# A nanobody against the strand face of a DUF2158 protein

The site on this DUF2158 domain-containing protein from *Bradyrhizobium* posed a problem of mixed chemistry. Its strands displayed leucine, valine and methionine beside threonine and charged residues of both signs. A binder had to cover nonpolar surface while accommodating polar groups that are costly to remove from water. All structures and outcomes described here were computed, and none was measured.

Target sequence: MELKTGDVVMLKSGGQPLTVAEVKGDDILCLWMGSEGDLFRETLPLATLERLEVEDDDDEDDEDDEDEE

Starting nanobody sequence: DVQLVESGGGLVQPGGSLRLSCAYSGSGSVVVGVDWYRQAPGKERELVAGIDFVTLSGADSTNYADSVKGRFTISRDSAKNTVYLQMNSLKPEDTAVYYCNALALRQYLLNEYWGQGTQVTVSS

The predicted pose of the binder on its target:
């Protein structure tokens, strides 16, 4: 699995969606927002993550994969 | 969403200096980096300099196009939500409209936002 900035991931153990900010080998910088709009960050091992397919606007960078919110 | 306002452009003689500002604001989004692009008449828009606020090292990371290294410096003031481009030793070939571009997180999606641009003209 190759990740890039902007990809959305989840821990294989579950939890909320995380956003990839930076990739260096197996070190993946992941971001998420707290309930008050604050930014959290954590560097996670690639092996703990799985890619999520997320729904974009219908007309532009549409993906063929099944999506859910 | 994110609003970007560029300022600081103008007319300057060769060898002169200008400082561009990109003020960003918005609710529900967190800006994680800003790039400066420029576009001269008849040319494609090109990256000039960038600054990333969220990095593996935890420190801001900057990058520059080869054509501006040593002359331009990108920086930020996080308290003012503003990124600066200090442009020194300006040349006629630096004449262009300069645009800021922000990458911001909203919920779990990263989105790009563009300013309207500010004109820089280097001419005697």
């Amino acid at each position: 699995m190759e990740l890039k900035t902007g990809d959305v991931v989840m821990l294989k153990s579950g939890g909320q969606p995380l956003t990839v900010a930076e990739v260096k080998g197996d070190d993946i910088l992941c971001l998420w927002m707290g309930s008050e709009g604050d930014l959290f960050r954590e560097t996670l091992p690639l092996a703990t993550l799985e890619r999520l397919e997320v729904e974009d606007d219908d007309d532009e960078d549409d993906e063929d994969d099944e999506d859910e919110e | 969403d994110v609003q970007l306002v560029e300022s600081g452009g103008g007319l300057v003689q060769p060898g002169g200096s200008l400082r561009l500002s990109c003020a960003y604001s918005g609710s529900g989004s967190v800006v994680v980096g800003v790039d400066w692009y420029r576009q001269a008449p008849g040319k494609e828009r090109e990256l000039v300099a960038g600054i990333d606020f969220v990095t593996l090292s935890g420190a801001d990371s900057t990058n520059y196009a080869d054509s501006v290294k040593g002359r331009f410096t990108i920086s930020r003031d996080s308290a003012k939500n503003t990124v600066y481009l200090q442009m020194n030793s300006l040349k006629p070939e630096d004449t262009a409209v300069y645009y800021c571009n922000a990458l911001a997180l909203r919920q779990y999606l990263l989105n790009e936002y563009w300013g309207q641009g500010t004109q820089v003209t280097v001419s005697s």

Residues are numbered sequentially along each chain, without an antibody scheme.

At the start, CDR1 placed V30 against target L39. In CDR2, V54 and T55 met target R41, while L56 lay near target E22. CDR3 spread L105, Y108 and L110 around target T19. A script chose the changes, and each trial was built on and compared with the incumbent, the best design up to that point.

## Trial 1: L105N+R106K

With L105N+R106K in CDR3, predicted affinity decreased sharply, and the starting design stayed the incumbent. L105 had rested against target T19, L31, W32 and M33, whereas R106 only grazed target M33. The variant could not be placed reliably on the target. A polar amide would be a poor match for that largely nonpolar patch, which made L105N the likelier cause, although the changes were not separated.

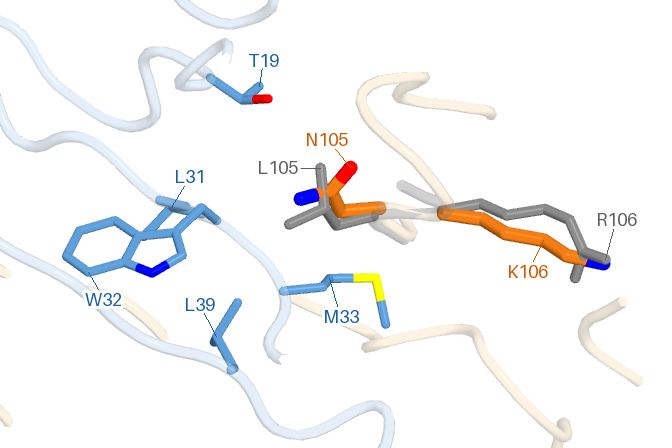
L105N+R106K is laid onto the earlier pose near target T19, L31, W32 and M33, with old side chains gray, new ones orange and target residues blue. Only one of the repeated predictions is pictured each time, with dashes for its possible hydrogen bonds; only those that persist from model to model count as bonds in the text.

## Trial 2: V54D+T55K

The CDR2 pair V54D+T55K came out far behind in the prediction and was dropped. V54 had leaned on target R41, and T55 had made a backbone hydrogen bond to it. Aspartate could in principle pair with that arginine, while the adjacent lysine could repel it, but no dependable binding geometry emerged to show either effect.

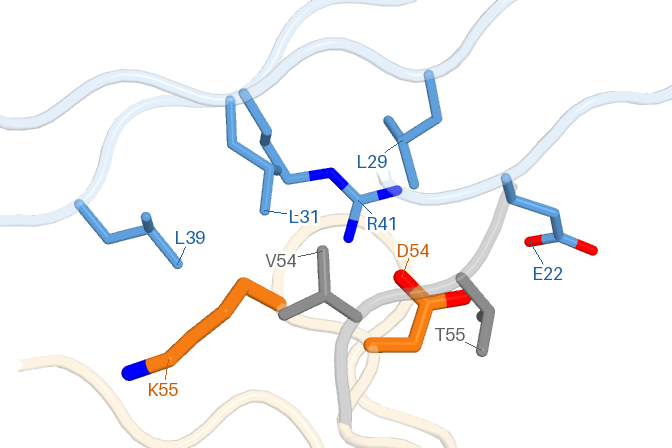
V54D+T55K is overlaid on the earlier pose beside target L29, L31, L39 and R41.

## Trial 3: L56A+Q107I

Predicted affinity decreased with L56A+Q107I, and the incumbent stood. L56 had fitted among target E22, K24, L29 and T43, with a backbone hydrogen bond to E22. Alanine lost that bond and kept only faint contacts. In CDR3, residue 107 brushed target M33 both before and after, so the shortened side chain at 56 was the more plausible cause.

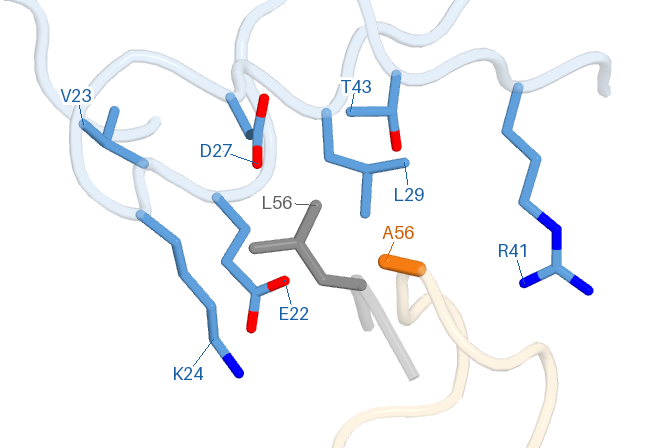
L56A is shown among target E22, K24, L29 and T43.

## Trial 4: T55D+Y108K

T55D+Y108K brought a large decrease in predicted affinity and was discarded. The changes altered both T55, the partner of target R41, and Y108, which had lain against target V8 and P17 and made a backbone hydrogen bond to target T19. Lysine offered no flat ring for that surface, but the modelled complex was too uncertain to implicate either change.

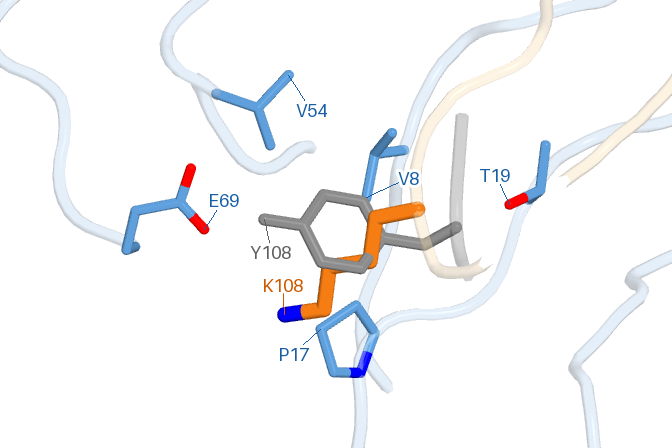
Y108K is superimposed on the earlier pose near target V8, P17 and T19.

## Trial 5: T55R

On its own, T55R came out far behind the incumbent in the prediction. Threonine had supported a backbone hydrogen bond to target R41, and with arginine the nanobody had no well-defined placement. Repulsion between the two arginines was one possible reason, and the loss of a compact residue that shaped CDR2 was another.

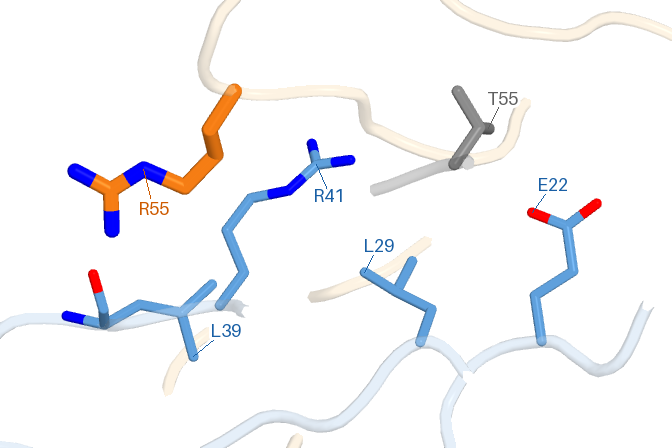
T55R is laid onto the earlier pose beside target E22, L29, L39 and R41.

## Trial 6: T55M

Predicted affinity decreased greatly with T55M, which was also set aside. Again, the arrangement that bonded T55 to target R41 gave way to an uncertain complex. Because methionine is neutral, charge alone could not explain the results at this position. Threonine's small size, β-branch or hydroxyl probably helped to position the loop, since even a backbone contact can depend on the side chain.

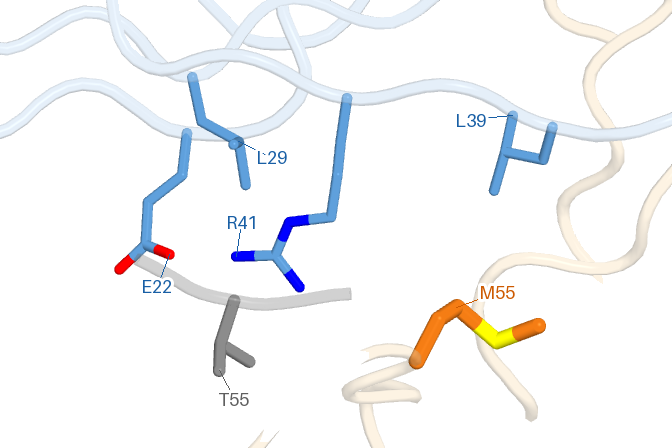
T55M is overlaid on the earlier pose with target E22, L29, L39 and R41.

## Trial 7: Y108R

The CDR3 change Y108R came out behind in the prediction, so tyrosine stayed. Arginine preserved the backbone hydrogen bond to target T19 and the contact with target P17, but no longer lay against target V8. Its slender chain apparently replaced only part of the nonpolar surface that the ring had supplied.

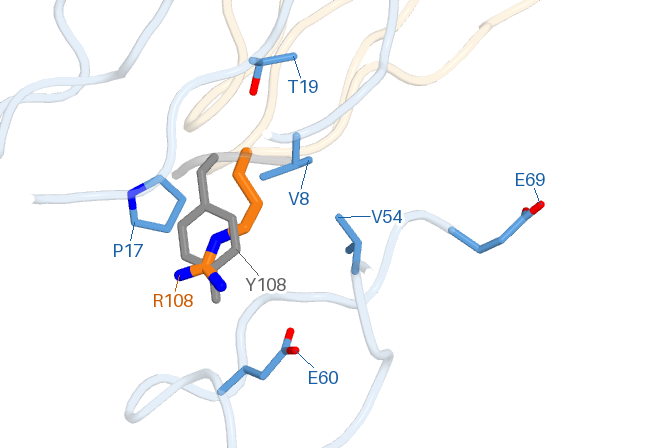
Y108R appears with target V8, P17 and T19.

## Trial 8: V54E+L109Y

With V54E+L109Y, predicted affinity decreased steeply, and neither change was kept. E54 retained the packing against target R41 and added a salt bridge to it. In CDR3, L109 had skimmed target V8, T19 and the target's own V54, and tyrosine settled against the last of these. Binder V30 also gained contact with target M33.

These gains did not explain the loss. Dehydrating the glutamate or accommodating the tyrosine may have cost more than the new contacts returned.

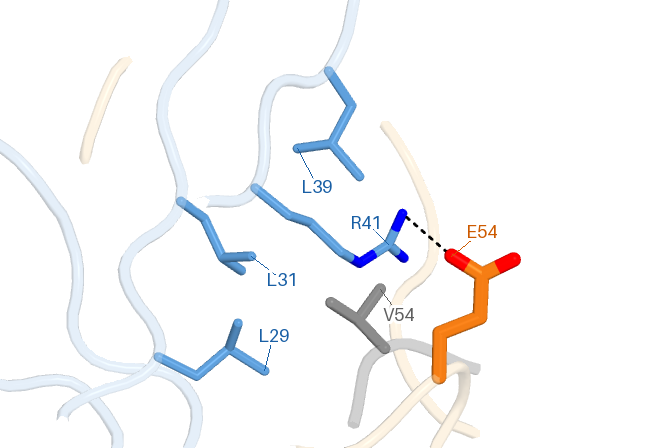
V54E is shown beside target L29, L31, L39 and R41.

## Trial 9: V32G+L110Y

V32G+L110Y fell far behind the incumbent in the prediction. V32 in CDR1 had made only light contact with target L31 and L39, while L110 in CDR3 had covered target G6 and T19. No trustworthy placement was found for the variant. Glycine might have loosened CDR1, or tyrosine might have fitted poorly, and this trial could not distinguish the two.

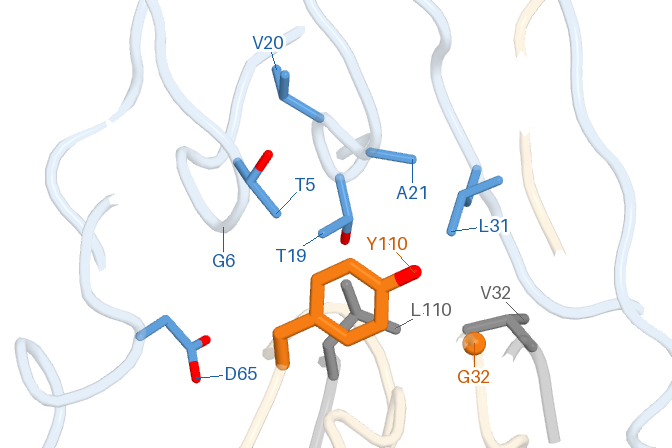
V32G+L110Y is shown with target T5, G6, T19, A21 and L31.

## Trial 10: T55D+L109N

A large decrease in predicted affinity followed T55D+L109N, leaving the incumbent in place. T55 had bonded to target R41, whereas L109 had only marginal contacts, and the new complex was too uncertain to interpret. The result fitted the sensitivity already seen at 55, though a cost from the polar asparagine could not be excluded.

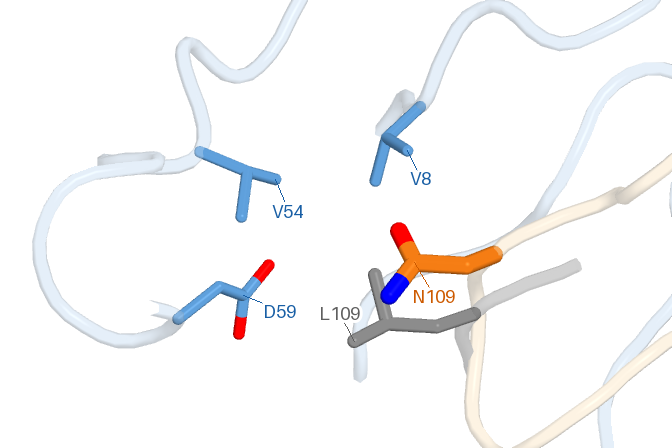
L109N appears near target V8, V54 and D59.

## Trial 11: L56E+Q107F

L56E+Q107F came out far behind in the prediction and was not retained. E56 lost the backbone hydrogen bond to target E22 and merely brushed target L29 and T43. F107, like glutamine, scarcely reached target M33, and binder L105 lost its packing against target L31. A carboxylate near target E22 and D27 was probably unfavorable, although the phenylalanine may also have disturbed CDR3.

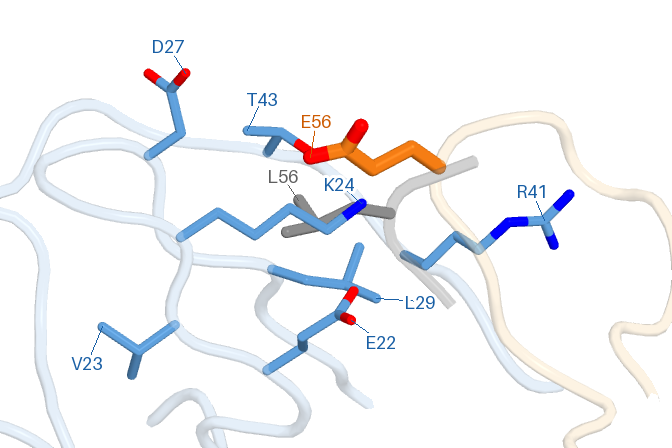
L56E is shown among target E22, K24, D27, L29 and T43.

## Trial 12: L56R+R106K

Predicted affinity decreased with L56R+R106K, so the starting design remained the incumbent. R56 formed salt bridges with target E22 and D27, hydrogen-bonded to the D27 backbone and stayed against target K24. It gave up the backbone bond to target E22 and the packing with target L29 and T43. Residue 106 remained at the fringe of target M33. Salt bridges that compete with water may have been a poor exchange for leucine's fit, though the effect of R106K was unknown.

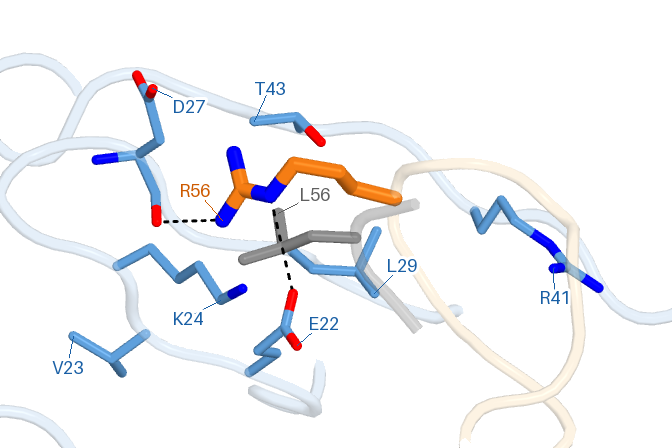
L56R appears with target E22, K24, D27, L29 and T43.

## Trial 13: L56I

With L56I, predicted affinity increased, and the variant became the incumbent. Isoleucine kept the backbone hydrogen bond to target E22 and the packing against target E22, K24 and L29, while exchanging target T43 for D27. The two isomers are alike in size and hydrophobicity, so the gain probably came from shape. Branching nearer the backbone may have improved the fit or steadied CDR2.

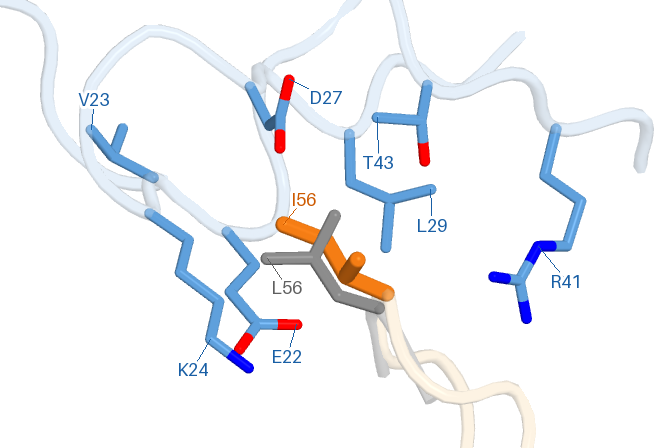
L56I is shown among target E22, K24, D27, L29 and T43.

## Trial 14: G28I+I56L

G28I+I56L came out behind in the prediction, and the incumbent kept G28 and I56. The restored leucine traded target D27 back for T43. In CDR1, residue 28 only grazed target M33 in either form, and binder V54 gained contact with target L31. Undoing the previous change could account for the direction of the result, leaving the effect of G28I unresolved.

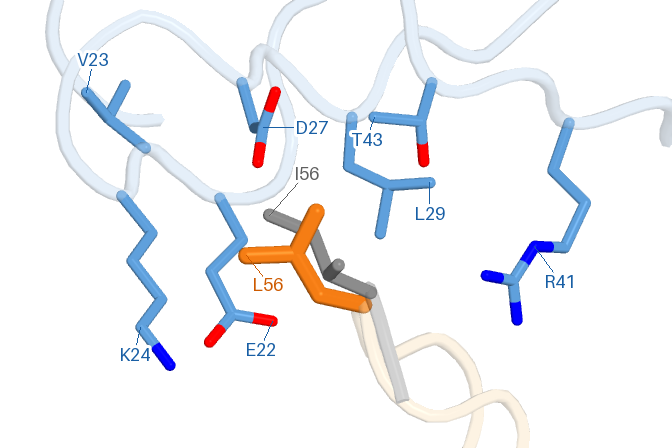
I56L appears beside target E22, K24, D27, L29 and T43.

## Trial 15: G28D+L110F

G28D+L110F came out ahead in the prediction, and both changes joined I56 in the incumbent. F110 kept leucine's contacts with target G6 and T19 and extended to target T5, A21 and L31. D28 remained peripheral to target M33. Binder V54 gained target L31, as it also had in the losing trial 14.

Small residues such as glycine and alanine can leave room for a flat ring, so L110F was the likelier source of the gain, although it was not tested alone. Its similarity to tyrosine suggested that the loss in trial 9 arose from the extra hydroxyl or from V32G.

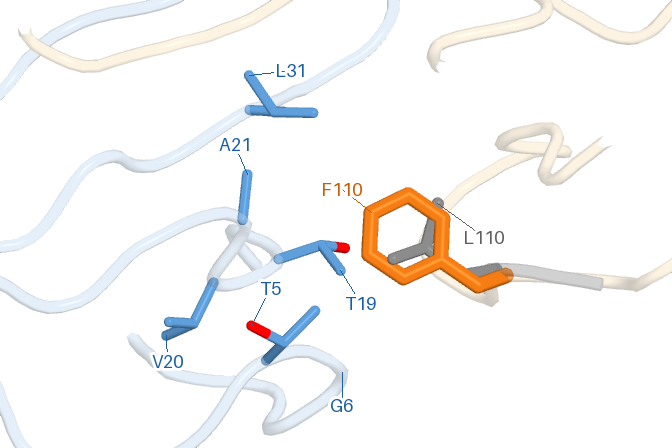
L110F is shown near target T5, G6, T19, A21 and L31, with the old binder laid onto the new pose.

## Trial 16: V32A

Predicted affinity decreased sharply with V32A, and valine was retained. V32 had only lightly touched target L31 and L39, and alanine made no persistent target contact. So small a difference hardly explained the outcome. Valine may instead have supported the binding loops from within the nanobody, an inference that also fitted the glycine variant in trial 9.

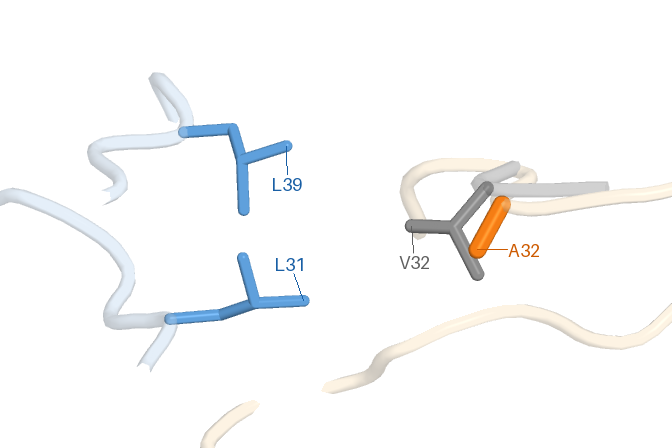
V32A appears with target L31 and L39.

## Trial 17: L105F+R106I

The CDR3 pair L105F+R106I came out far behind in the prediction and was dropped. F105 kept the incumbent's contacts with target T19, L31 and M33 and added target W32 and L39, while residue 106 still only skimmed M33. However, binder Y108 lost its packing against target V8 and P17. The larger ring, or the isoleucine beside it, may have shifted the loop, enlarging one contact at the expense of another.

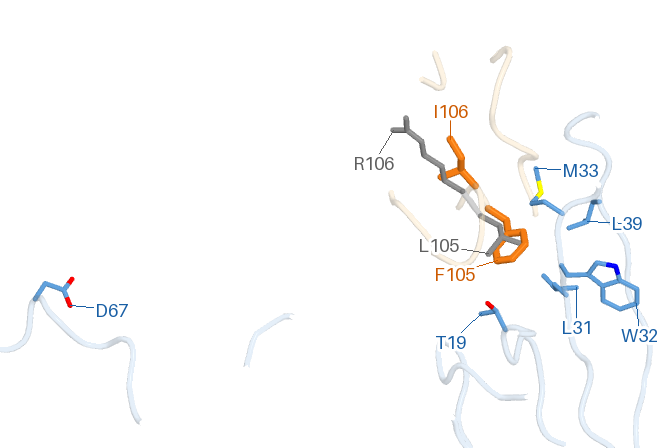
L105F+R106I is shown with target T19, L31, W32, M33 and L39.

## The resulting design

The best design was the incumbent from trial 15, carrying G28D+L56I+L110F. It came out far ahead of the starting nanobody in the prediction, and its interface was modelled with confidence.

Final sequence: DVQLVESGGGLVQPGGSLRLSCAYSGSDSVVVGVDWYRQAPGKERELVAGIDFVTISGADSTNYADSVKGRFTISRDSAKNTVYLQMNSLKPEDTAVYYCNALALRQYLFNEYWGQGTQVTVSS

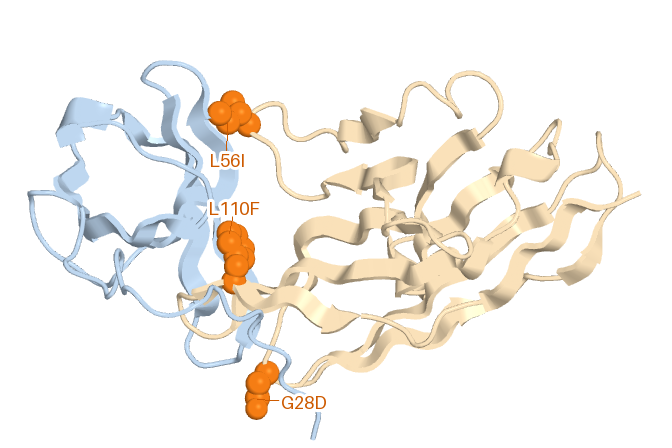
The whole final complex is shown with the target pale blue, the binder pale orange and the side chains that differ from the start as orange spheres.

## What this target wants from a binder

The predictions favored uncharged, closely fitted side chains at the main contacts, together with backbone hydrogen bonds to target T19, E22 and R41. In CDR2, this meant valine at 54 against target L31 and R41, threonine at 55, and a branched aliphatic residue at 56, with isoleucine preferred to leucine.

In CDR3, they favored leucine at 105 on the patch around target L31 and M33, tyrosine at 108 over target V8 and P17, and probably phenylalanine at 110 across target G6 and A21. CDR1 contributed V30 against target L39, and valine at 32 mattered far more than its contacts suggested.

The predictions argued against long side chains at 55, shrinking residue 32, and adding bulk to CDR3 at the expense of Y108's packing. They also gave no support to introducing charge at 54, 55, 56 or 108. Every variant that did so, alone or with another change, had lower predicted affinity, even when it formed new salt bridges.